The target is a four-helix bundle protein from Bacteroidales.

Target sequence: MEADNNRQKVFYDGIDWKKLRFYQKADTLYQMTFVFCKRFLPPYGDRTVDQMVQAARSGKQNIVEGSEDGKTSTEMELRLLNVARSSLQELRQDYEDYLNTRRLVTWGSAHPRYDALLSFCRLHNAYADYAPIVEKCTDEEFCNIALSVCHITDKMMCSYLDYLQKRFIEQGGLKERMYAARTGYRQKIDSQMKALKSENAALKEEIKRLKELLKEKKG

Starting minibinder sequence: MSRSFRGFRPFEEFDSLADFLRYIDRRASPELAVAILRDALKNPDLSPKDRKMAQNQLHFKEWIVALRQ

Co-folded model of the target and the binder:
């Protein structure tokens, strides 16, 4: 459908999932997080480093898996993308915790750079666009850049999830199709179990009858 | 009075400010982008929304230039 092709252009910078704009931002967050940890966290054995890298990795990897599984199951795509969103919220919290524990400021709409930063993050997806900034900025600035990318990435993913859900509503609704499939499968299994139980009972009765017949003939 | 910048299309040739900003971000150094955006902001016909968007981008580019110092 032409409408679906137009929506593909809004979310993709190409044909495959590597070109999804929110995937590119998640990949950038992953690369930024390595830079953050190297610049601002202790170099050895820091559990925060492991936690932040894993959250960023999980966020990016669940987008990859969601897109691949989405070729055959939109339900799996929706599920994995929501797991990816959860991972990115964990990463967001890690950056916020860095700011809070050092009494640094999380920028809000009153901050003079807040709107400019959001505008930049909406336009730019690749790490190369962020590298000149994040390799030289302060820890407060870094965290706020990362928070803005996390925010924009999550909003883009929500829009994509809404698009997927609307497509399934047009085809009878995701919940209704999922429920119908699960209920039909369960009903089929239950019916098969009841039929097997009845057959088993009938066979047991026939075995009893034949055993009685054998006893009578032996006589 | 928009200026001509060597090798760059002026804002008036774009369908939207967002398209112009993406074009500038892909092709101009931060220093050149500051100059281009300052010139674009001289246009009195920019909508309030477009003017704010351009100002935000200018402030951000100025920040990048300052970091390079």
């Amino acid at each position: 459908m032409e409408a679906d092709n137009n929506r593909q252009k809004v979310f993709y910078d190409g044909i495959d999932w590597k070109k999804l704009r929110f995937y590119q931002k998640a990949d950038t967050l992953y690369q930024m997080t390595f830079v953050f940890c190297k610049r601002f966290l202790p170099p050895y054995g820091d559990r925060t480093v492991d936690q932040m890298v894993q959250a960023a990795r999980s966020g990016k990897q669940n987008i990859v898996e969601g897109s691949e599984d989405g070729k055959t199951s939109t339900e799996m795509e929706l599920r994995l993308l929501n797991v990816a969103r959860s991972s990115l919220q964990e990463l967001r919290q890690d950056y916020e915790d860095y700011l809070n524990t050092r009494r640094l400021v999380t920028w809000g709409s009153a901050h003079p750079r807040y709107d400019a930063l959001l505008s930049f993050c909406r336009l730019h997806n690749a790490y190369a666009d962020y590298a000149p900034i994040v390799e030289k900025c302060t820890d407060e600035e870094f965290c706020n850049i990362a928070l803005s990318v996390c925010h924009i990435t999550d909003k883009m993913m929500c829009s994509y999830l809404d698009y997927l859900q609307k497509r399934f509503i047009e085809q009878g609704g995701l919940k209704e199709r999922m429920y119908a499939a699960r209920t039909g499968y369960r009903q089929k299994i239950d019916s098969q179990m009841k039929a097997l139980k009845s057959e088993n009972a009938a066979l047991k009765e026939e075995i009893k009858r034949l055993k009685e017949l054998l006893k009578e003939k032996k006589g | 009075m928009s200026r001509s910048f060597r090798g760059f299309r002026p804002f008036e040739e774009f369908d939207s400010l967002a398209d112009f900003l993406r074009y500038i971000d892909r092709r101009a150094s931060p220093e050149l982008a500051v100059a281009i955006l300052r010139d674009a902001l001289k246009n009195p016909d920019l909508s309030p929304k477009d003017r704010k968007m351009a100002q935000n981008q200018l402030h951000f580019k100025e920040w990048i230039v300052a970091l390079r110092q």

All structures and binding effects described here come from computation rather than measurement.

## Candidate 1: R22L/I64E

R22L/I64E, in the binder's first and third helices, is predicted to bind worse than the starting design. In the parent, R22 rests against target L123 and I64 against target I133. The candidate cannot be placed reliably on the target, so its new contacts are unknown, and this comparison cannot apportion the loss between the substitutions.

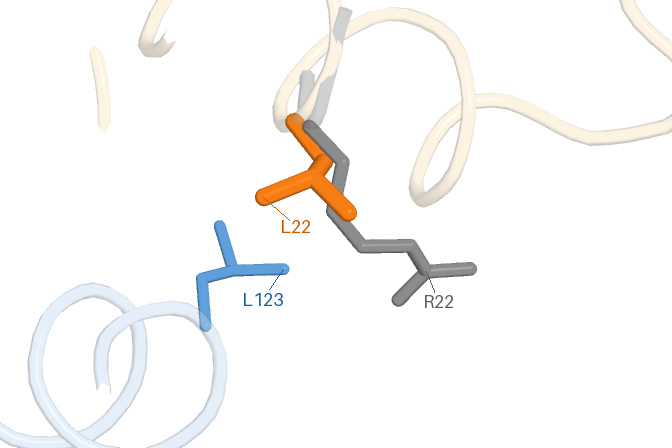
R22L beside target L123, overlaid on the parent's pose, with the old side chain in gray, the new one in orange and the target in blue. In every panel, a dashed line is a polar contact in that particular model; the text counts only contacts that most of the models share.

## Candidate 2: Q57H/R68Q

The third-helix pair Q57H/R68Q is computed to be favorable. Where Q57 lay against target L123, H57 meets target F120, plausibly a good ring-to-ring match. R68 had no stable partner, while Q68 grazes target K136. Binder W63 also gains a hydrogen bond to target E141. Neither substitution can be credited alone, and both enter the new parent.

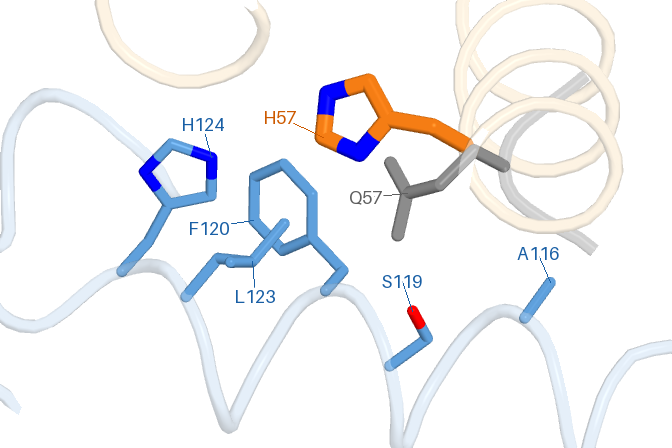
Q57H with target A116, S119, F120, L123 and H124.

## Candidate 3: F60E

F60E is predicted to be severely damaging. From the third helix, F60 reaches a hydrophobic patch formed by target A116, L117, F120 and I133. With glutamate, no dependable binding mode emerges, probably because a charge is costly to bury there and cannot replace the ring's broad nonpolar surface. F60 stays.

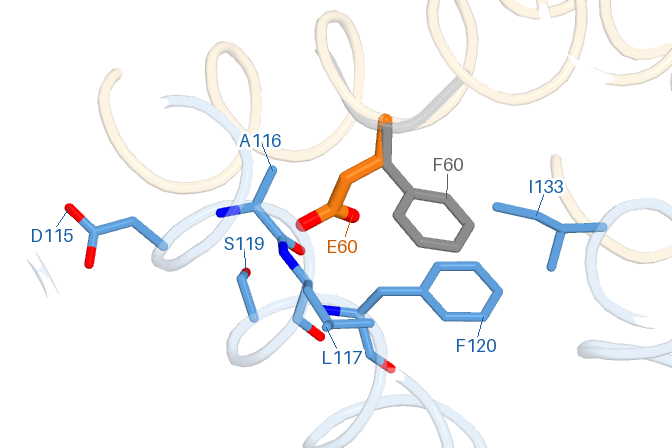
F60E overlaid on the parent's pose, with target A116, L117, F120 and I133.

## Candidate 4: H59Y/F60Y

With H59Y/F60Y, the design is less likely to bind, by the model. The parent's H59 hydrogen-bonds to the backbone of target P112 and touches target R113 and A116, beside the patch covered by binder F60. Tyrosine might be too long at 59 or bury an unpaired hydroxyl at 60, but the candidate's placement is uncertain and either could be responsible. Both are dropped.

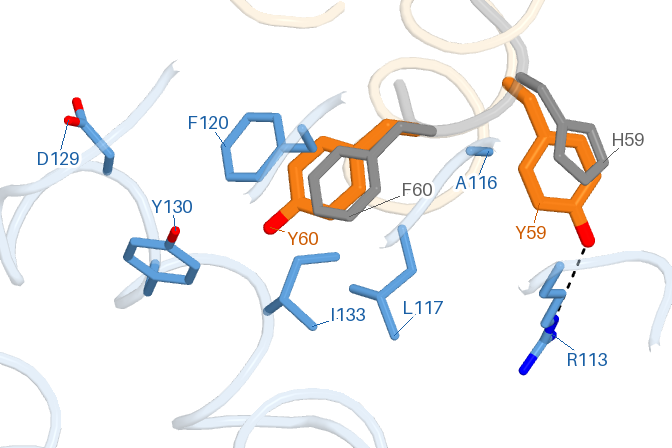
H59Y/F60Y with target R113, A116, L117, F120, D129, Y130 and I133.

## Candidate 5: W63Q/L67F

For W63Q/L67F, the predicted effect is strongly negative. Late in the third helix, W63 contacts target W107, R113, I133 and I145 and hydrogen-bonds to E141, while binder L67 covers target I133 and C137. The candidate finds no convincing position and is discarded. Losing the large indole is a likely cause, although crowding by phenylalanine could contribute.

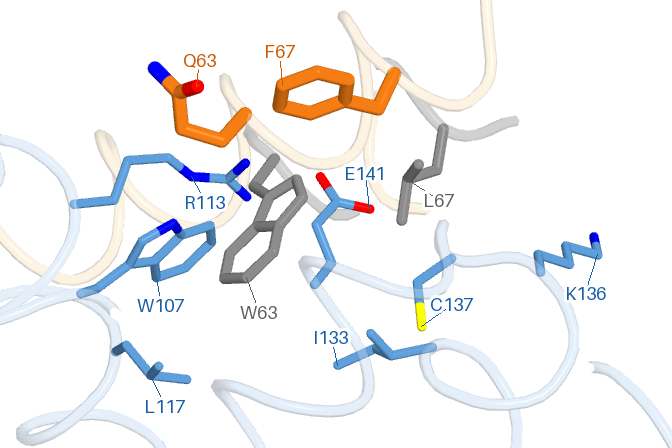
W63Q/L67F with target W107, R113, I133, C137 and E141.

## Candidate 6: N56T

N56T is computed to be highly unfavorable. The parent's N56, a helical turn before F60, sits against target D115 and A116; the threonine variant has no reliable placement. Since the side chains are similar in size, shape may be the problem: threonine branches at its beta carbon, which suits a helix poorly and puts bulk near the backbone. The parent stands.

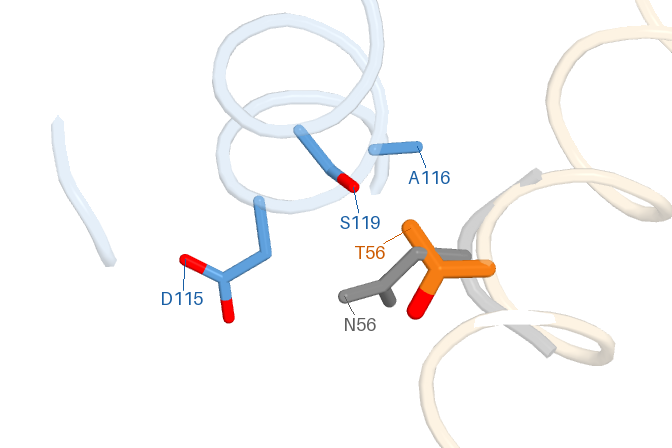
N56T with target D115, A116 and S119.

## Candidate 7: H57V

H57V is predicted to bind worse. Histidine leaned on target F120, whereas valine only brushes target L123, suggesting it is too short to cover this surface. Binder F60 also loses contact with target A116. A new hydrogen bond from binder N56 to target S119 apparently fails to compensate, and H57 is retained.

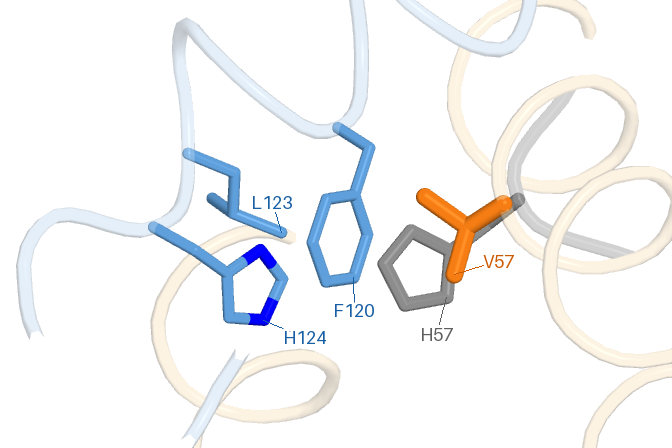
H57V with target F120, L123 and H124.

## Candidate 8: H59E

H59E is predicted to be tolerated, with essentially no change. The hydrogen bond to the backbone of target P112 disappears, as does the contact with target R113, leaving glutamate lightly touching P112 and A116. That bond therefore seems dispensable, at least with this replacement. With nothing gained, the parent keeps H59.

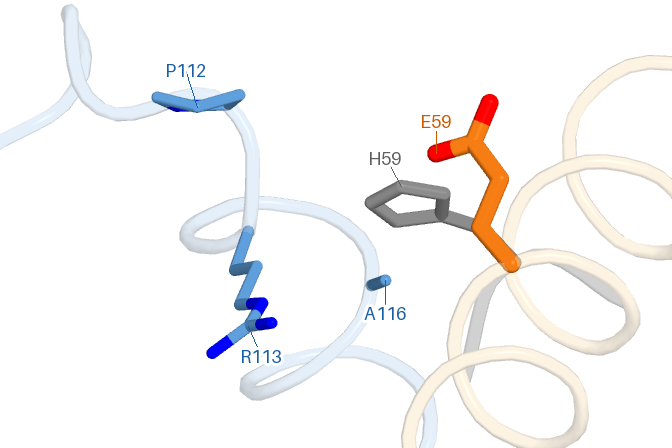
H59E with target P112, R113 and A116.

## Candidate 9: N56L

The candidate carrying N56L is predicted to bind better. Leucine preserves asparagine's contacts with target D115 and A116 and extends to S119. It favors helices and branches farther from the backbone than threonine, so it may lay its nonpolar surface along the target helix more comfortably. N56L is carried forward.

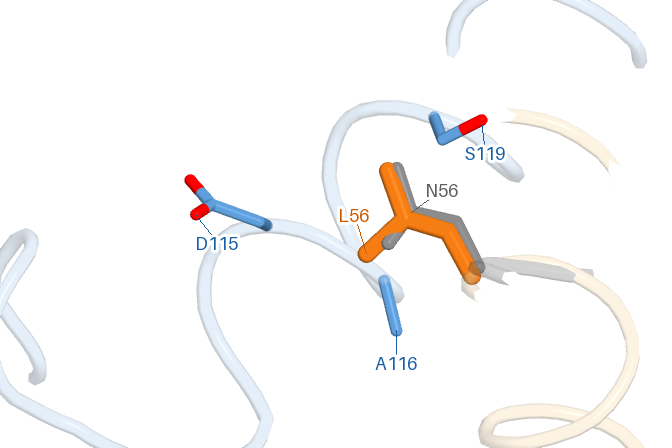
N56L with target D115, A116 and S119.

## Candidate 10: L56Y/L67N

L56Y/L67N makes the design far less likely to bind, by the model. In the parent, L56 fits against target D115, A116 and S119, and L67 against target I133 and C137. No trustworthy complex is obtained for the candidate. Tyrosine may be too bulky, asparagine too polar for its nonpolar neighbors, or both. The leucines remain.

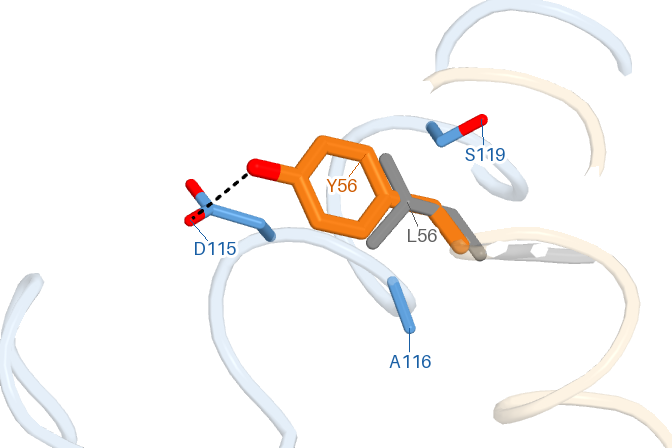
L56Y with target D115, A116 and S119.

## Candidate 11: I64E

On its own, I64E is predicted to be highly advantageous, and it joins the parent. Glutamate touches target I133 as isoleucine did, while binder W63 loses its contact with that residue, so the contacts do not explain the gain. Perhaps this position is partly exposed, letting the methylenes meet the target while the carboxylate stays in water.

The result casts suspicion on R22L in the first candidate, although the parent has changed since then. A useful substitution can be hidden within an unfavorable pair.

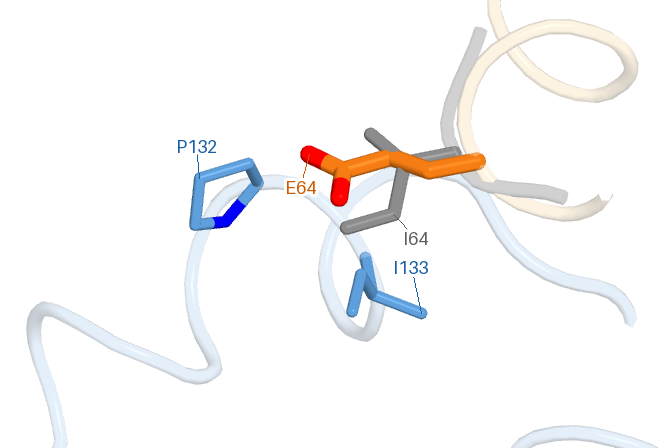
I64E with target P132 and I133.

## Candidate 12: H59V

H59V has a large negative predicted effect and is rejected. Histidine was hydrogen-bonded to the backbone of target P112 and lay against A116; with valine, the binder's position becomes uncertain. Losing that bond is unlikely to be the whole explanation, because glutamate was tolerated in an earlier parent. Valine's short, beta-branched shape within the helix is a more plausible cause.

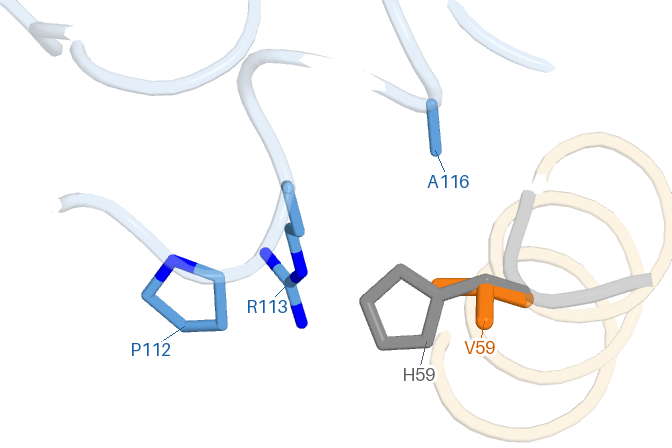
H59V overlaid on the parent's pose, with target P112, R113 and A116.

## Candidate 13: S16D

S16D is computed to be neutral. The position lies in a binder loop, where neither serine nor aspartate makes lasting contact with the target, so the added charge presumably has little to act on. The substitution is not kept.

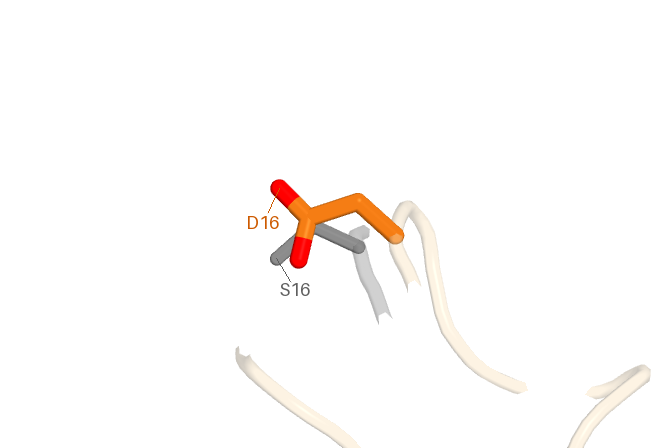
S16D, with no target residue near enough to be drawn.

## Candidate 14: A66E

With A66E, the design is predicted to bind about as well as the parent. Near the end of the third helix, alanine had no consistent partner, whereas glutamate forms a salt bridge with target R113. The attraction may only repay the cost of desolvating and ordering flexible, charged side chains. The parent keeps A66.

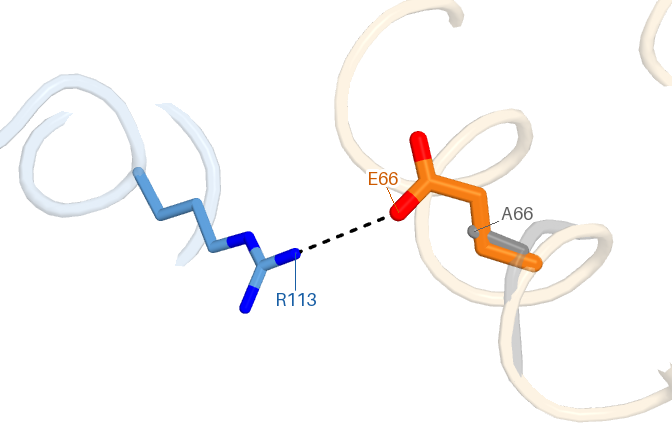
A66E with target R113.

## Candidate 15: H57Y

H57Y is predicted to bind much worse. Tyrosine keeps histidine's contacts with target F120 and L123 and also reaches H124, forming a hydrogen bond. However, binder R22 loses its hydrogen bond to the backbone of target L123. The larger ring may disturb the seating of the first helix, outweighing its local gains. H57 stays.

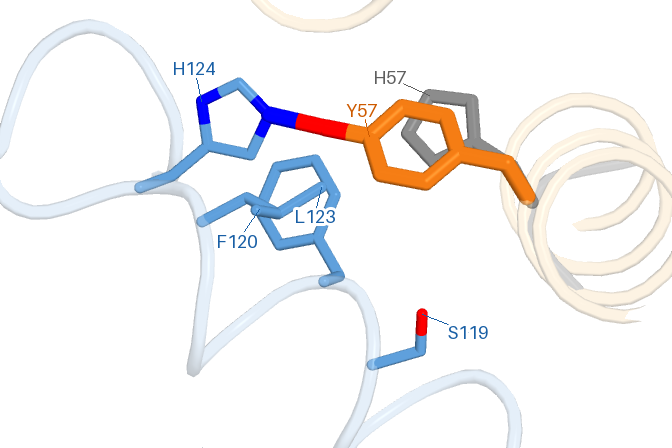
H57Y with target S119, F120, L123 and H124.

## What the predictions favor

The best design overall is candidate 11, which carries N56L/Q57H/I64E/R68Q. It is predicted to bind far better than the starting design, and its interface is modelled with confidence.

Final sequence: MSRSFRGFRPFEEFDSLADFLRYIDRRASPELAVAILRDALKNPDLSPKDRKMAQLHLHFKEWEVALQQ

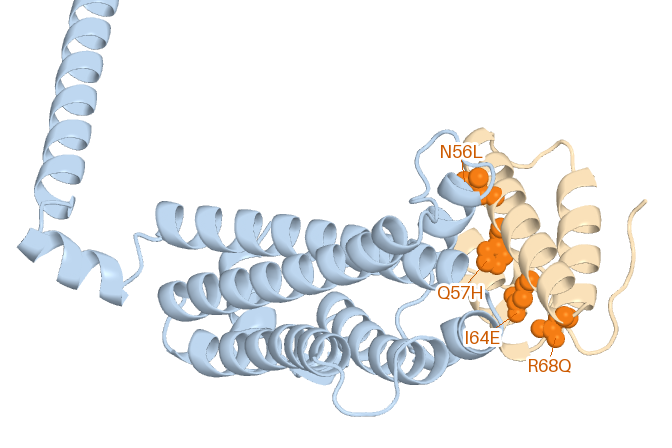
The final complex, with the target in pale blue, the binder in pale orange and side chains that differ from the start as orange spheres.

The predictions favor a binder helix with a largely hydrophobic face. Phenylalanine at 60 covers target A116, L117, F120 and I133. Tryptophan at 63 lies against target W107, R113 and I145 and hydrogen-bonds to E141, while leucine at 67 meets target I133 and C137. Positions 63 and 67 were only changed in pairs, so their individual importance is less certain.

Around this core, the preferred binder residues are leucine at 56, medium-sized histidine at 57, histidine or glutamate at 59, and glutamate rather than isoleucine at 64. Glutamine at 68 ends up hydrogen-bonded to target K136, though its contribution is not isolated. The binder's first helix completes the interface: L21, R22 and D25 engage target L123 and H124, and binder R26 forms a salt bridge with target D129.

The predictions argue against a negative charge at 60, against the beta-branched residues tried at 56, 57 and 59, and against a ring as large as tyrosine at 57. Extra acidic residues at 16 or 66 bring no predicted benefit, even where a salt bridge forms.